Target, a STAS domain-containing protein from Armatimonadota: MYLLSLHEDRSLIEASLGGRVTADEVSVLLDEIDEIVDQFESQGFSLLIDHSLAKTMDQHARAQLADLKDACLSRGAMKIVTVVASDEEVARNVNERFHWAMEGREQYVLDSSRIEWPATKVARTSLAA

Starting nanobody (both chains numbered sequentially): QVQLVESGGGSVQAGGSLRLSCAASGRTLSSLIVAWFRQAPGKERENVAVIGPGSDKTYYAESVKGRFTISRDNAKNTVYLQMNSLKPEDTAVYYCAAGTLSSAGGLAPSYFDYWGQGTQVTVSS

Folding the sequences together gives this model.
Amino acid sequence: MYLLSLHEDRSLIEASLGGRVTADEVSVLLDEIDEIVDQFESQGFSLLIDHSLAKTMDQHARAQLADLKDACLSRGAMKIVTVVASDEEVARNVNERFHWAMEGREQYVLDSSRIEWPATKVARTSLAA
Amino acid sequence: QVQLVESGGGSVQAGGSLRLSCAASGRTLSSLIVAWFRQAPGKERENVAVIGPGSDKTYYAESVKGRFTISRDNAKNTVYLQMNSLKPEDTAVYYCAAGTLSSAGGLAPSYFDYWGQGTQVTVSS
Repeated sequence: MYLLSLHEDRSLIEASLGGRVTADEVSVLLDEIDEIVDQFESQGFSLLIDHSLAKTMDQHARAQLADLKDACLSRGAMKIVTVVASDEEVARNVNERFHWAMEGREQYVLDSSRIEWPATKVARTSLAA
Repeated sequence: QVQLVESGGGSVQAGGSLRLSCAASGRTLSSLIVAWFRQAPGKERENVAVIGPGSDKTYYAESVKGRFTISRDNAKNTVYLQMNSLKPEDTAVYYCAAGTLSSAGGLAPSYFDYWGQGTQVTVSS
């Protein structure tokens, strides 16, 4: 199961996943996030993915989450923070997403309470008409 | 804890090469992320290159891509920075730094727990 929340003050999309996480669930989540991102396209946003309480997550579900992260990064995500259950999982994800982690575009943590979110860029459309 | 000692710095003419070494004692580097940073006079310390544990994944600052190569020799507990095609703007004190995958969240110095004392690199035109 998952829950989506939008925090407009920080342009932050929060997704929490729990229980048995399936590829079908992540596919539905991706579609919902994609629609939210369409509404933000003229300004930056951040994404928080918390699956620290997920009981199981299969390989296909993990691949779908990686696709979600790639899509968000290509569409203007300033920062993606993923909350995981253990230091071993942090290390595995940082290794798998090394370039993004080193650039500071992706971060993997055990607890999101101390995350400093980027300031929202003002989308600029200047029409001289 | 870990003690890091840099060596291999010196003076070289533009277009030349140097190899920096970062040797560790107290703990193996094979389980750590190791990075090179540099600081030119009057500038902030900046990341140059990073090498990950286990899989030898690497990251390079755009200003050094294609000229510098980070590598490790786990048998010698040492990380290297091979610097080719050196330019005057590469002149800086070079620092070795280390952290864990679980603590490293980016390129900022604050993500690295252990630091060497630095080695001077000077590139003359």

All structures and effects on binding were computational predictions, plausible but not measured.

## Candidate 1

Thr100 to Asp, in the binder's CDR3, was predicted to be a neutral change to the starting design, which served as the first template. Neither side chain engaged the target steadily, which may explain why a negative charge was tolerated. Binder Ile33 gained packing against target Phe98 and Met102 without evident benefit, and the mutation was not kept.

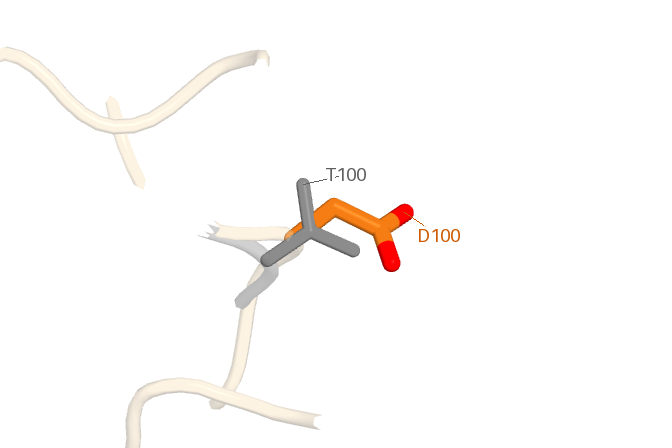
Thr100 to Asp, with the old side chain gray and the new one orange; target residues, blue in close-ups, are too distant to appear here. The close-ups each come from a single predicted structure, whose polar contacts are dashed; only those that persist from model to model count as bonds in the text.

## Candidate 2

Gly105 to Leu, placed in the template's CDR3, shifted predicted binding unfavorably. Glycine had grazed target Ala101, Gly104 and Glu106, whereas the variant could not be positioned reliably. The loop may have needed glycine's small size or backbone freedom, and Gly105 was retained.

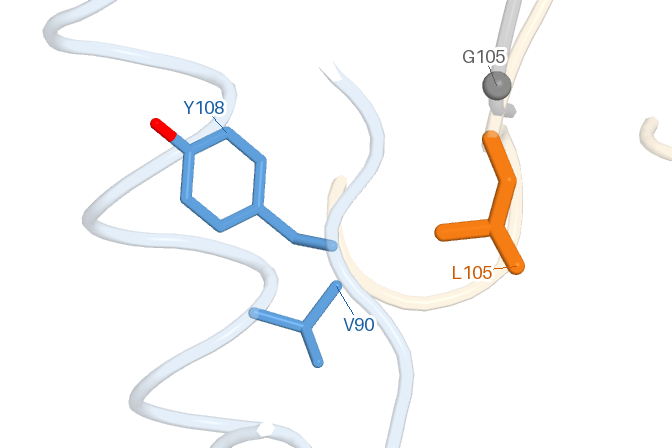
Gly105 to Leu, with target Val90 and Tyr108.

## Candidate 3

With Ser55 to Lys in CDR2, the nanobody was expected to bind about as well as before. Serine had made no steady contact, and lysine only brushed target Asn95, apparently too little to matter. The template was unchanged.

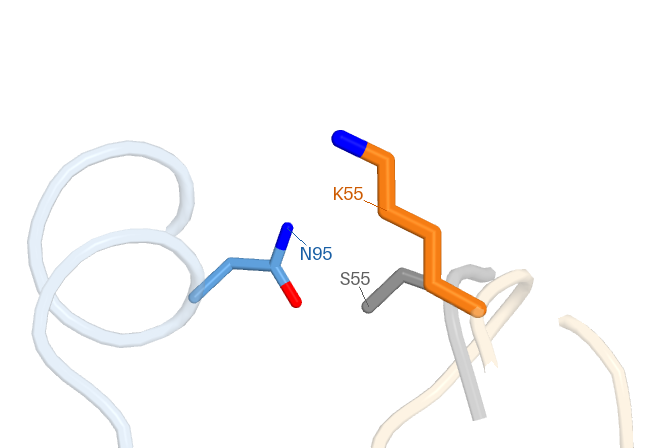
Ser55 to Lys, with target Asn95.

## Candidate 4

The Leu107 to Val variant in CDR3 was predicted to associate more readily than the template, and replaced it. The shorter, branched side chain still packed against target Met102, although the backbone hydrogen bond to that residue disappeared. Binder Ile33 gained contact with target Phe98 and Met102, but it had also done so in the neutral candidate 1, so the contacts did not clearly explain the gain.

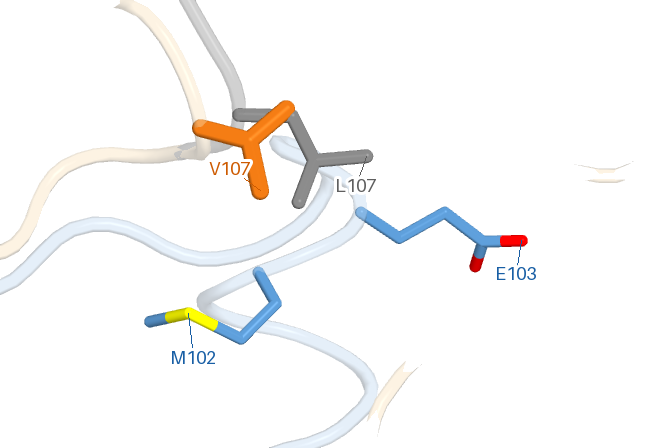
Leu107 to Val, with target Met102 and Glu103.

## Candidate 5

Ala104 to Phe in CDR3 was predicted to give a better binder. Alanine had scarcely reached target Val94 and Met102. Phenylalanine packed against both, probably filling out this hydrophobic patch, and formed a main-chain hydrogen bond with target strand residue Tyr108.

Binder Pro53 also settled against target Ala91 and Asn95, hydrogen-bonding to the latter through its backbone. The binder's Ile33 packing was lost, as was that of its Tyr59 against target Glu103. This design, carrying Phe104 and Val107, became the template.

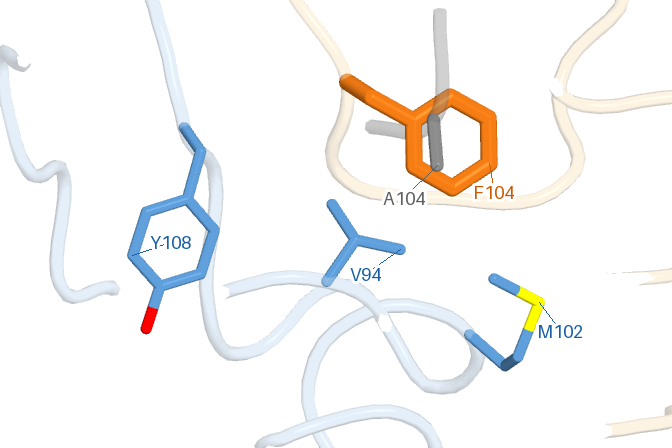
Ala104 to Phe, with target Val94, Met102 and Tyr108.

## Candidate 6

Val50 to Trp and Tyr59 to Asn in CDR2, together with Ser103 to Tyr in CDR3, shifted predicted binding very unfavorably. In the template, Val50 had rested on target Met102, Tyr59 had covered target Phe98 and Met102, and Ser103 had hydrogen-bonded to target Gln107. No dependable arrangement emerged for the variant, which was discarded. Crowding and lost aromatic packing were both plausible causes, but no single mutation could be blamed.

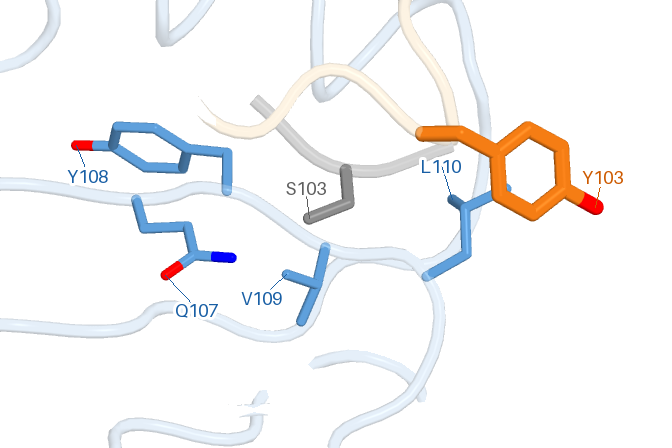
Ser103 to Tyr, with the variant overlaid on the template's pose beside target Gln107, Tyr108, Val109 and Leu110.

## Candidate 7

With Thr100 to Lys in CDR3, the nanobody was expected to bind worse. Threonine had lightly touched target Asp87, but lysine formed no salt bridge or other steady contact. Binder Ser102 and Ser103 lost their hydrogen bonds to target Leu110 and Gln107, respectively, while binder Phe104 left target Val94 and gained a backbone bond to Gln107. The cost therefore seemed to arise from a shift of the loop, and Thr100 was retained.

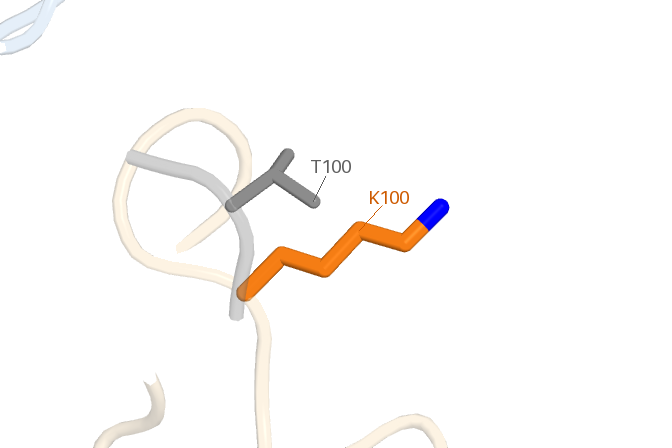
Thr100 to Lys, with no target residue near enough to be drawn.

## Candidate 8

The Ser103 to Gly variant in CDR3 was predicted to associate about as readily as the template. Serine's hydrogen bond to target Gln107 gave way to bonds from the glycine backbone to Gln107 and Tyr108, suggesting that the side chain was dispensable.

Elsewhere, binder Tyr59 regained target Glu103, and binder Val107 formed a backbone bond with target Met102. Binder Pro53 and Leu101 lost packing against target Ala91 and Val90, respectively, and binder Ser102 lost its bond to target Leu110. The template was unchanged.

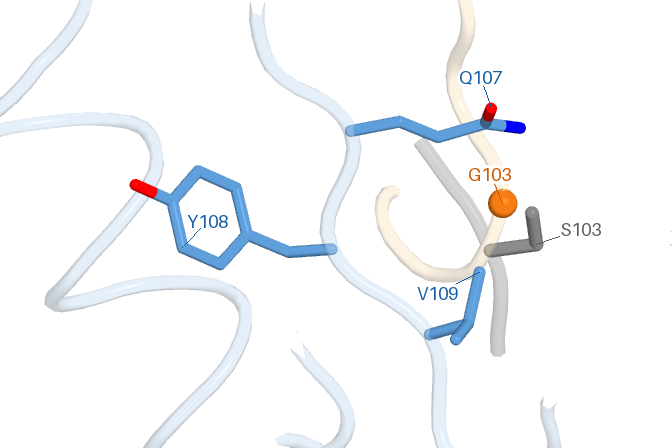
Ser103 to Gly, with target Gln107, Tyr108 and Val109.

## Candidate 9

Leu101 to Lys in CDR3 was predicted to give a worse binder. Leucine had lain against target helix residues Val90 and Ala91, whereas lysine only skimmed Val90, presumably because its charge suited this nonpolar surface poorly. Binder Pro53 lost its packing against target Ala91 and its hydrogen bond to target Asn95, although binder Lys57 gained a bond to the Asn95 backbone. The mutation was dropped.

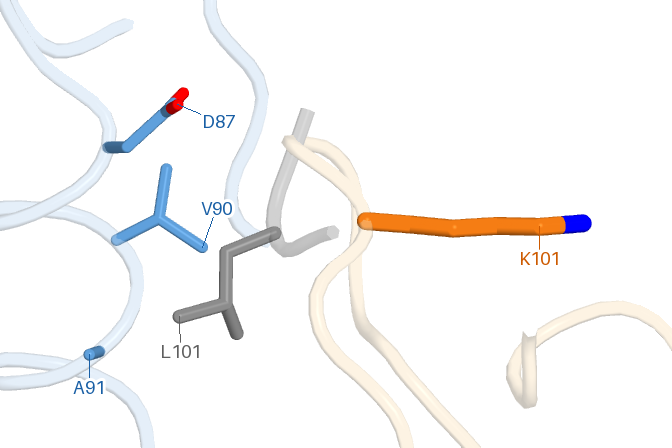
Leu101 to Lys, with target Asp87, Val90 and Ala91.

## Candidate 10

Pro53 to Gly in CDR2, with Phe104 to Leu and Gly106 to Asn in CDR3, shifted predicted binding very unfavorably. Pro53 had engaged target Ala91 and Asn95, Phe104 had met target Val94, Met102 and Tyr108, and Gly106 had shared a backbone hydrogen bond with target Ala101. The variant could not be placed with confidence and was set aside. Replacing proline and glycine may have reshaped both loops, but the individual effects were not separable.

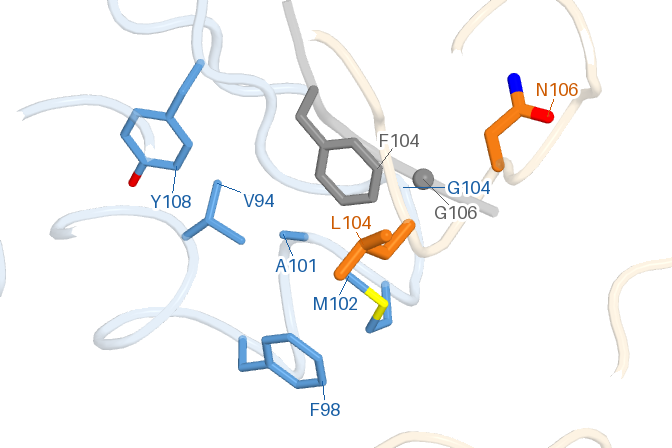
Phe104 to Leu and Gly106 to Asn, overlaid on the template's pose beside target Val94, Phe98, Ala101, Met102, Gly104 and Tyr108.

## Candidate 11

With Lys57 to Leu in CDR2, the nanobody was expected to bind far worse. Lysine had packed against target Phe98, and leucine kept that contact while adding target Asn95. The contacts thus did not account for the large decline. Lys57 was retained.

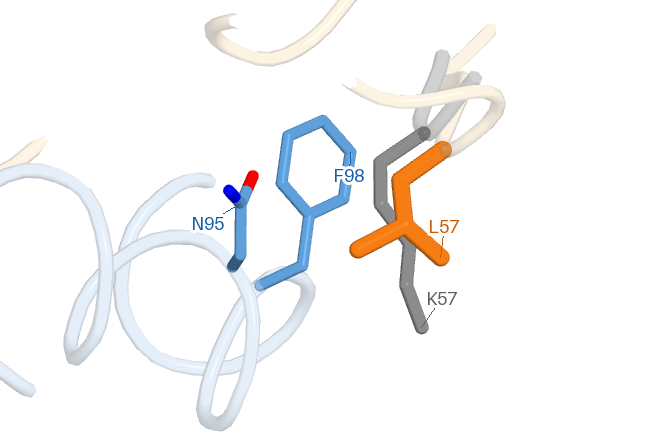
Lys57 to Leu, with target Asn95 and Phe98.

## Candidate 12

The Lys57 to Tyr variant was predicted to associate far less readily than the template and was not kept. Although an aromatic ring could in principle replace lysine against target Phe98, no reliable binding geometry was found. Together with the leucine result, this suggested that lysine's charge or flexibility mattered beyond simple packing.

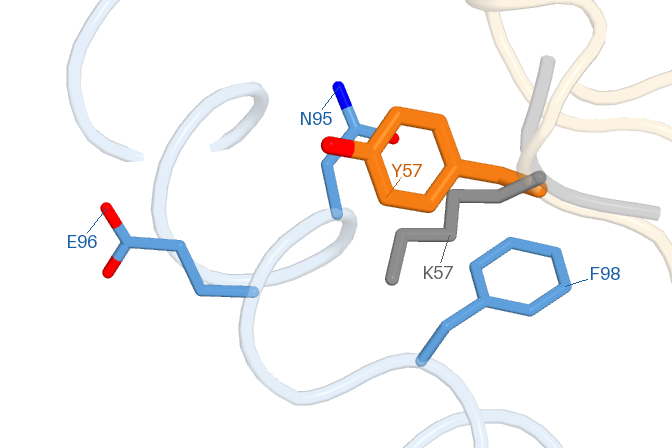
Lys57 to Tyr, with target Asn95, Glu96 and Phe98.

## Candidate 13

Tyr59 to Val in CDR2 was predicted to give a much worse binder. Both side chains contacted target Phe98 and Met102, so no lost partner explained the result. The broad tyrosine ring may have covered these residues more fully than valine could. Tyr59 stayed in the template.

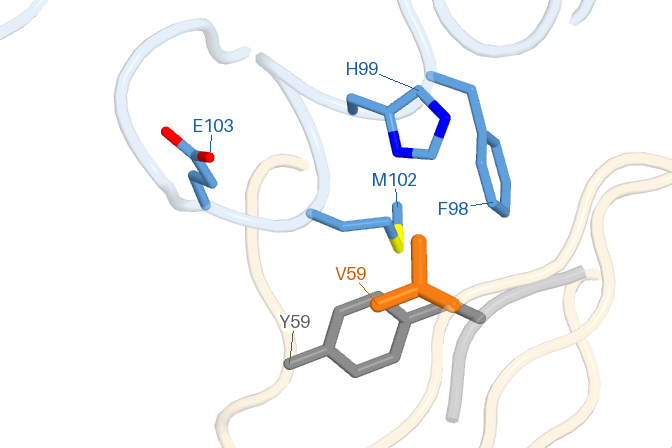
Tyr59 to Val, with target Phe98, His99, Met102 and Glu103.

## Candidate 14

Ile33 to Tyr in CDR1, Ser55 to Gln in CDR2 and Leu101 to Lys in CDR3 together shifted predicted binding very unfavorably. Isoleucine had grazed target Val94 and Met102, whereas tyrosine packed against Val94 and Phe98. Glutamine preserved the hydrogen bond that serine made to target Asn95 in this template, and lysine kept target Ala91 but lost Val90.

Binder Tyr59 gained target Glu103, while binder Pro53 lost its hold on Ala91 and Asn95. Lys101 had been unfavorable alone and probably contributed, but the roles of the other mutations were unresolved. None was kept.

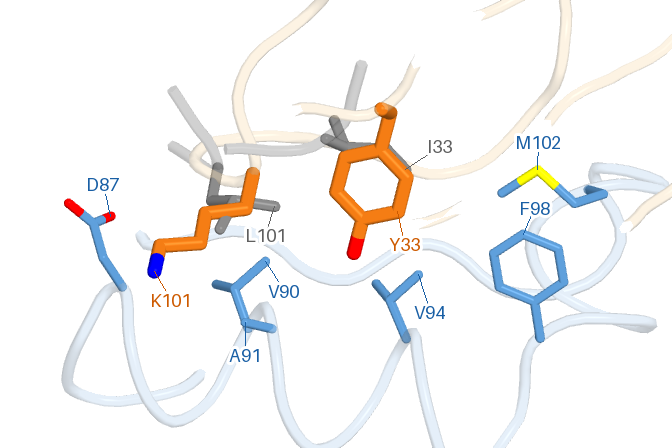
Leu101 to Lys and Ile33 to Tyr, with target Asp87, Val90, Ala91, Val94, Phe98 and Met102.

## Candidate 15

With Leu101 to Val, Ser103 to Gly and Val107 to Ile, all in CDR3, the nanobody was expected to bind better. Val101 packed against target Val90 and Val94, where leucine had met Val90 and Ala91. Gly103 replaced serine's hydrogen bond with backbone bonds to target Gln107 and Tyr108, and Ile107 remained on target Met102.

Binder Tyr59 gained target Glu103, and binder Ser102 exchanged its bond to target Leu110 for packing against Val90. Binder Phe104 lost Val94 and its bond to Tyr108. Gly103 had been neutral alone, so the benefit presumably involved the aliphatic mutations or the combination. All three entered the new template.

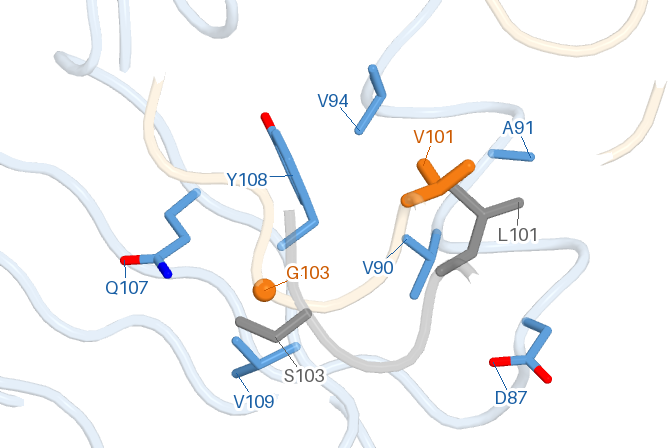
Leu101 to Val and Ser103 to Gly, with target residues including Val90, Ala91, Val94, Gln107 and Tyr108.

## Candidate 16

The Phe104 to Ala variant was predicted to associate far less readily than the template. Phenylalanine had packed against target Met102, whereas alanine only brushed target Glu106, Gln107 and Tyr108, and binder Ser102 lost target Val90. New packing of binder Val101 against target Ala91 and a backbone bond from binder Gly106 to target Ala101 did not compensate. In agreement with candidate 5, the ring appeared important, and it was retained.

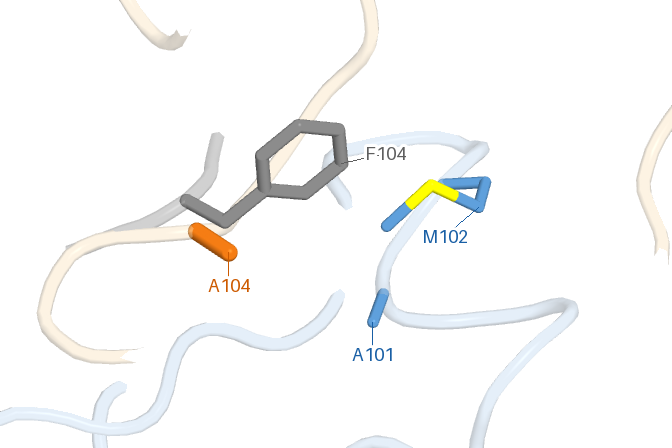
Phe104 to Ala, with target Ala101 and Met102.

## Candidate 17

Lys57 to Gly in CDR2 was predicted to give a worse binder. In this template lysine lay along target Asn95 and Phe98, while glycine hardly reached Phe98. Binder Tyr59 also lost its packing and hydrogen bond with target Glu103. Removing the side chain probably loosened this part of the interface, and the template was unchanged.

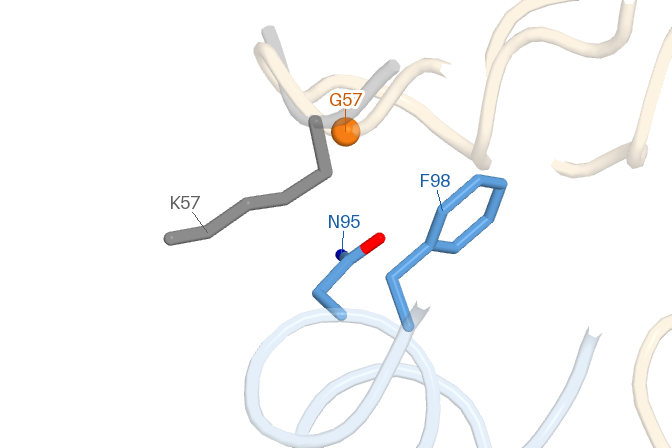
Lys57 to Gly, with target Asn95 and Phe98.

## Final design and target preferences

Candidate 15 was the best design overall and was predicted to bind far better than the starting nanobody. It differed from the start by Leu101 to Val, Ser103 to Gly, Ala104 to Phe and Leu107 to Ile, and its interface was modelled with confidence.

Final sequence: QVQLVESGGGSVQAGGSLRLSCAASGRTLSSLIVAWFRQAPGKERENVAVIGPGSDKTYYAESVKGRFTISRDNAKNTVYLQMNSLKPEDTAVYYCAAGTVSGFGGIAPSYFDYWGQGTQVTVSS

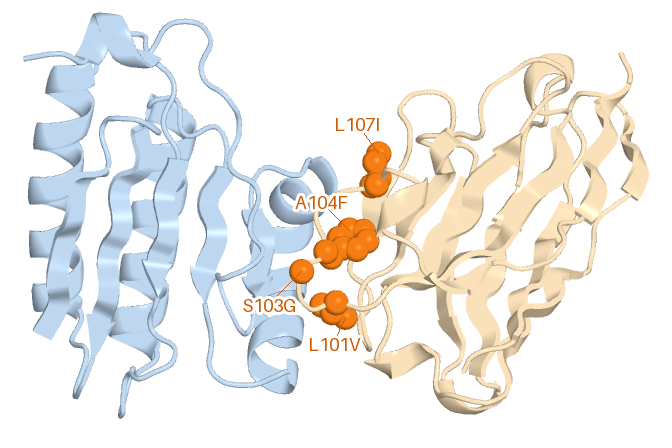
The whole final complex, with the target pale blue, the binder pale orange and the side chains that differ from the start as orange spheres.

The predictions favored hydrophobic coverage of the target's helical surface at Val90, Val94, Phe98 and especially Met102. In the binder's CDR3, this meant an aromatic ring at position 104, the best-supported gain, and branched aliphatic residues at 101 and 107. Position 103 needed no side chain, since its backbone could bond to the target strand at Gln107 and Tyr108.

In CDR2, the predictions favored keeping Lys57 against target Asn95 and Phe98, and Tyr59 across target Phe98, Met102 and Glu103. Binder Val50 added hydrophobic packing, and Pro53 and Ser55 hydrogen-bonded to target Asn95, although the need for these contacts was not established. The predictions argued against lysine at binder position 100 or 101, leucine in place of Gly105, small aliphatic replacements for the rings at 59 and 104, and leucine, tyrosine or glycine at 57.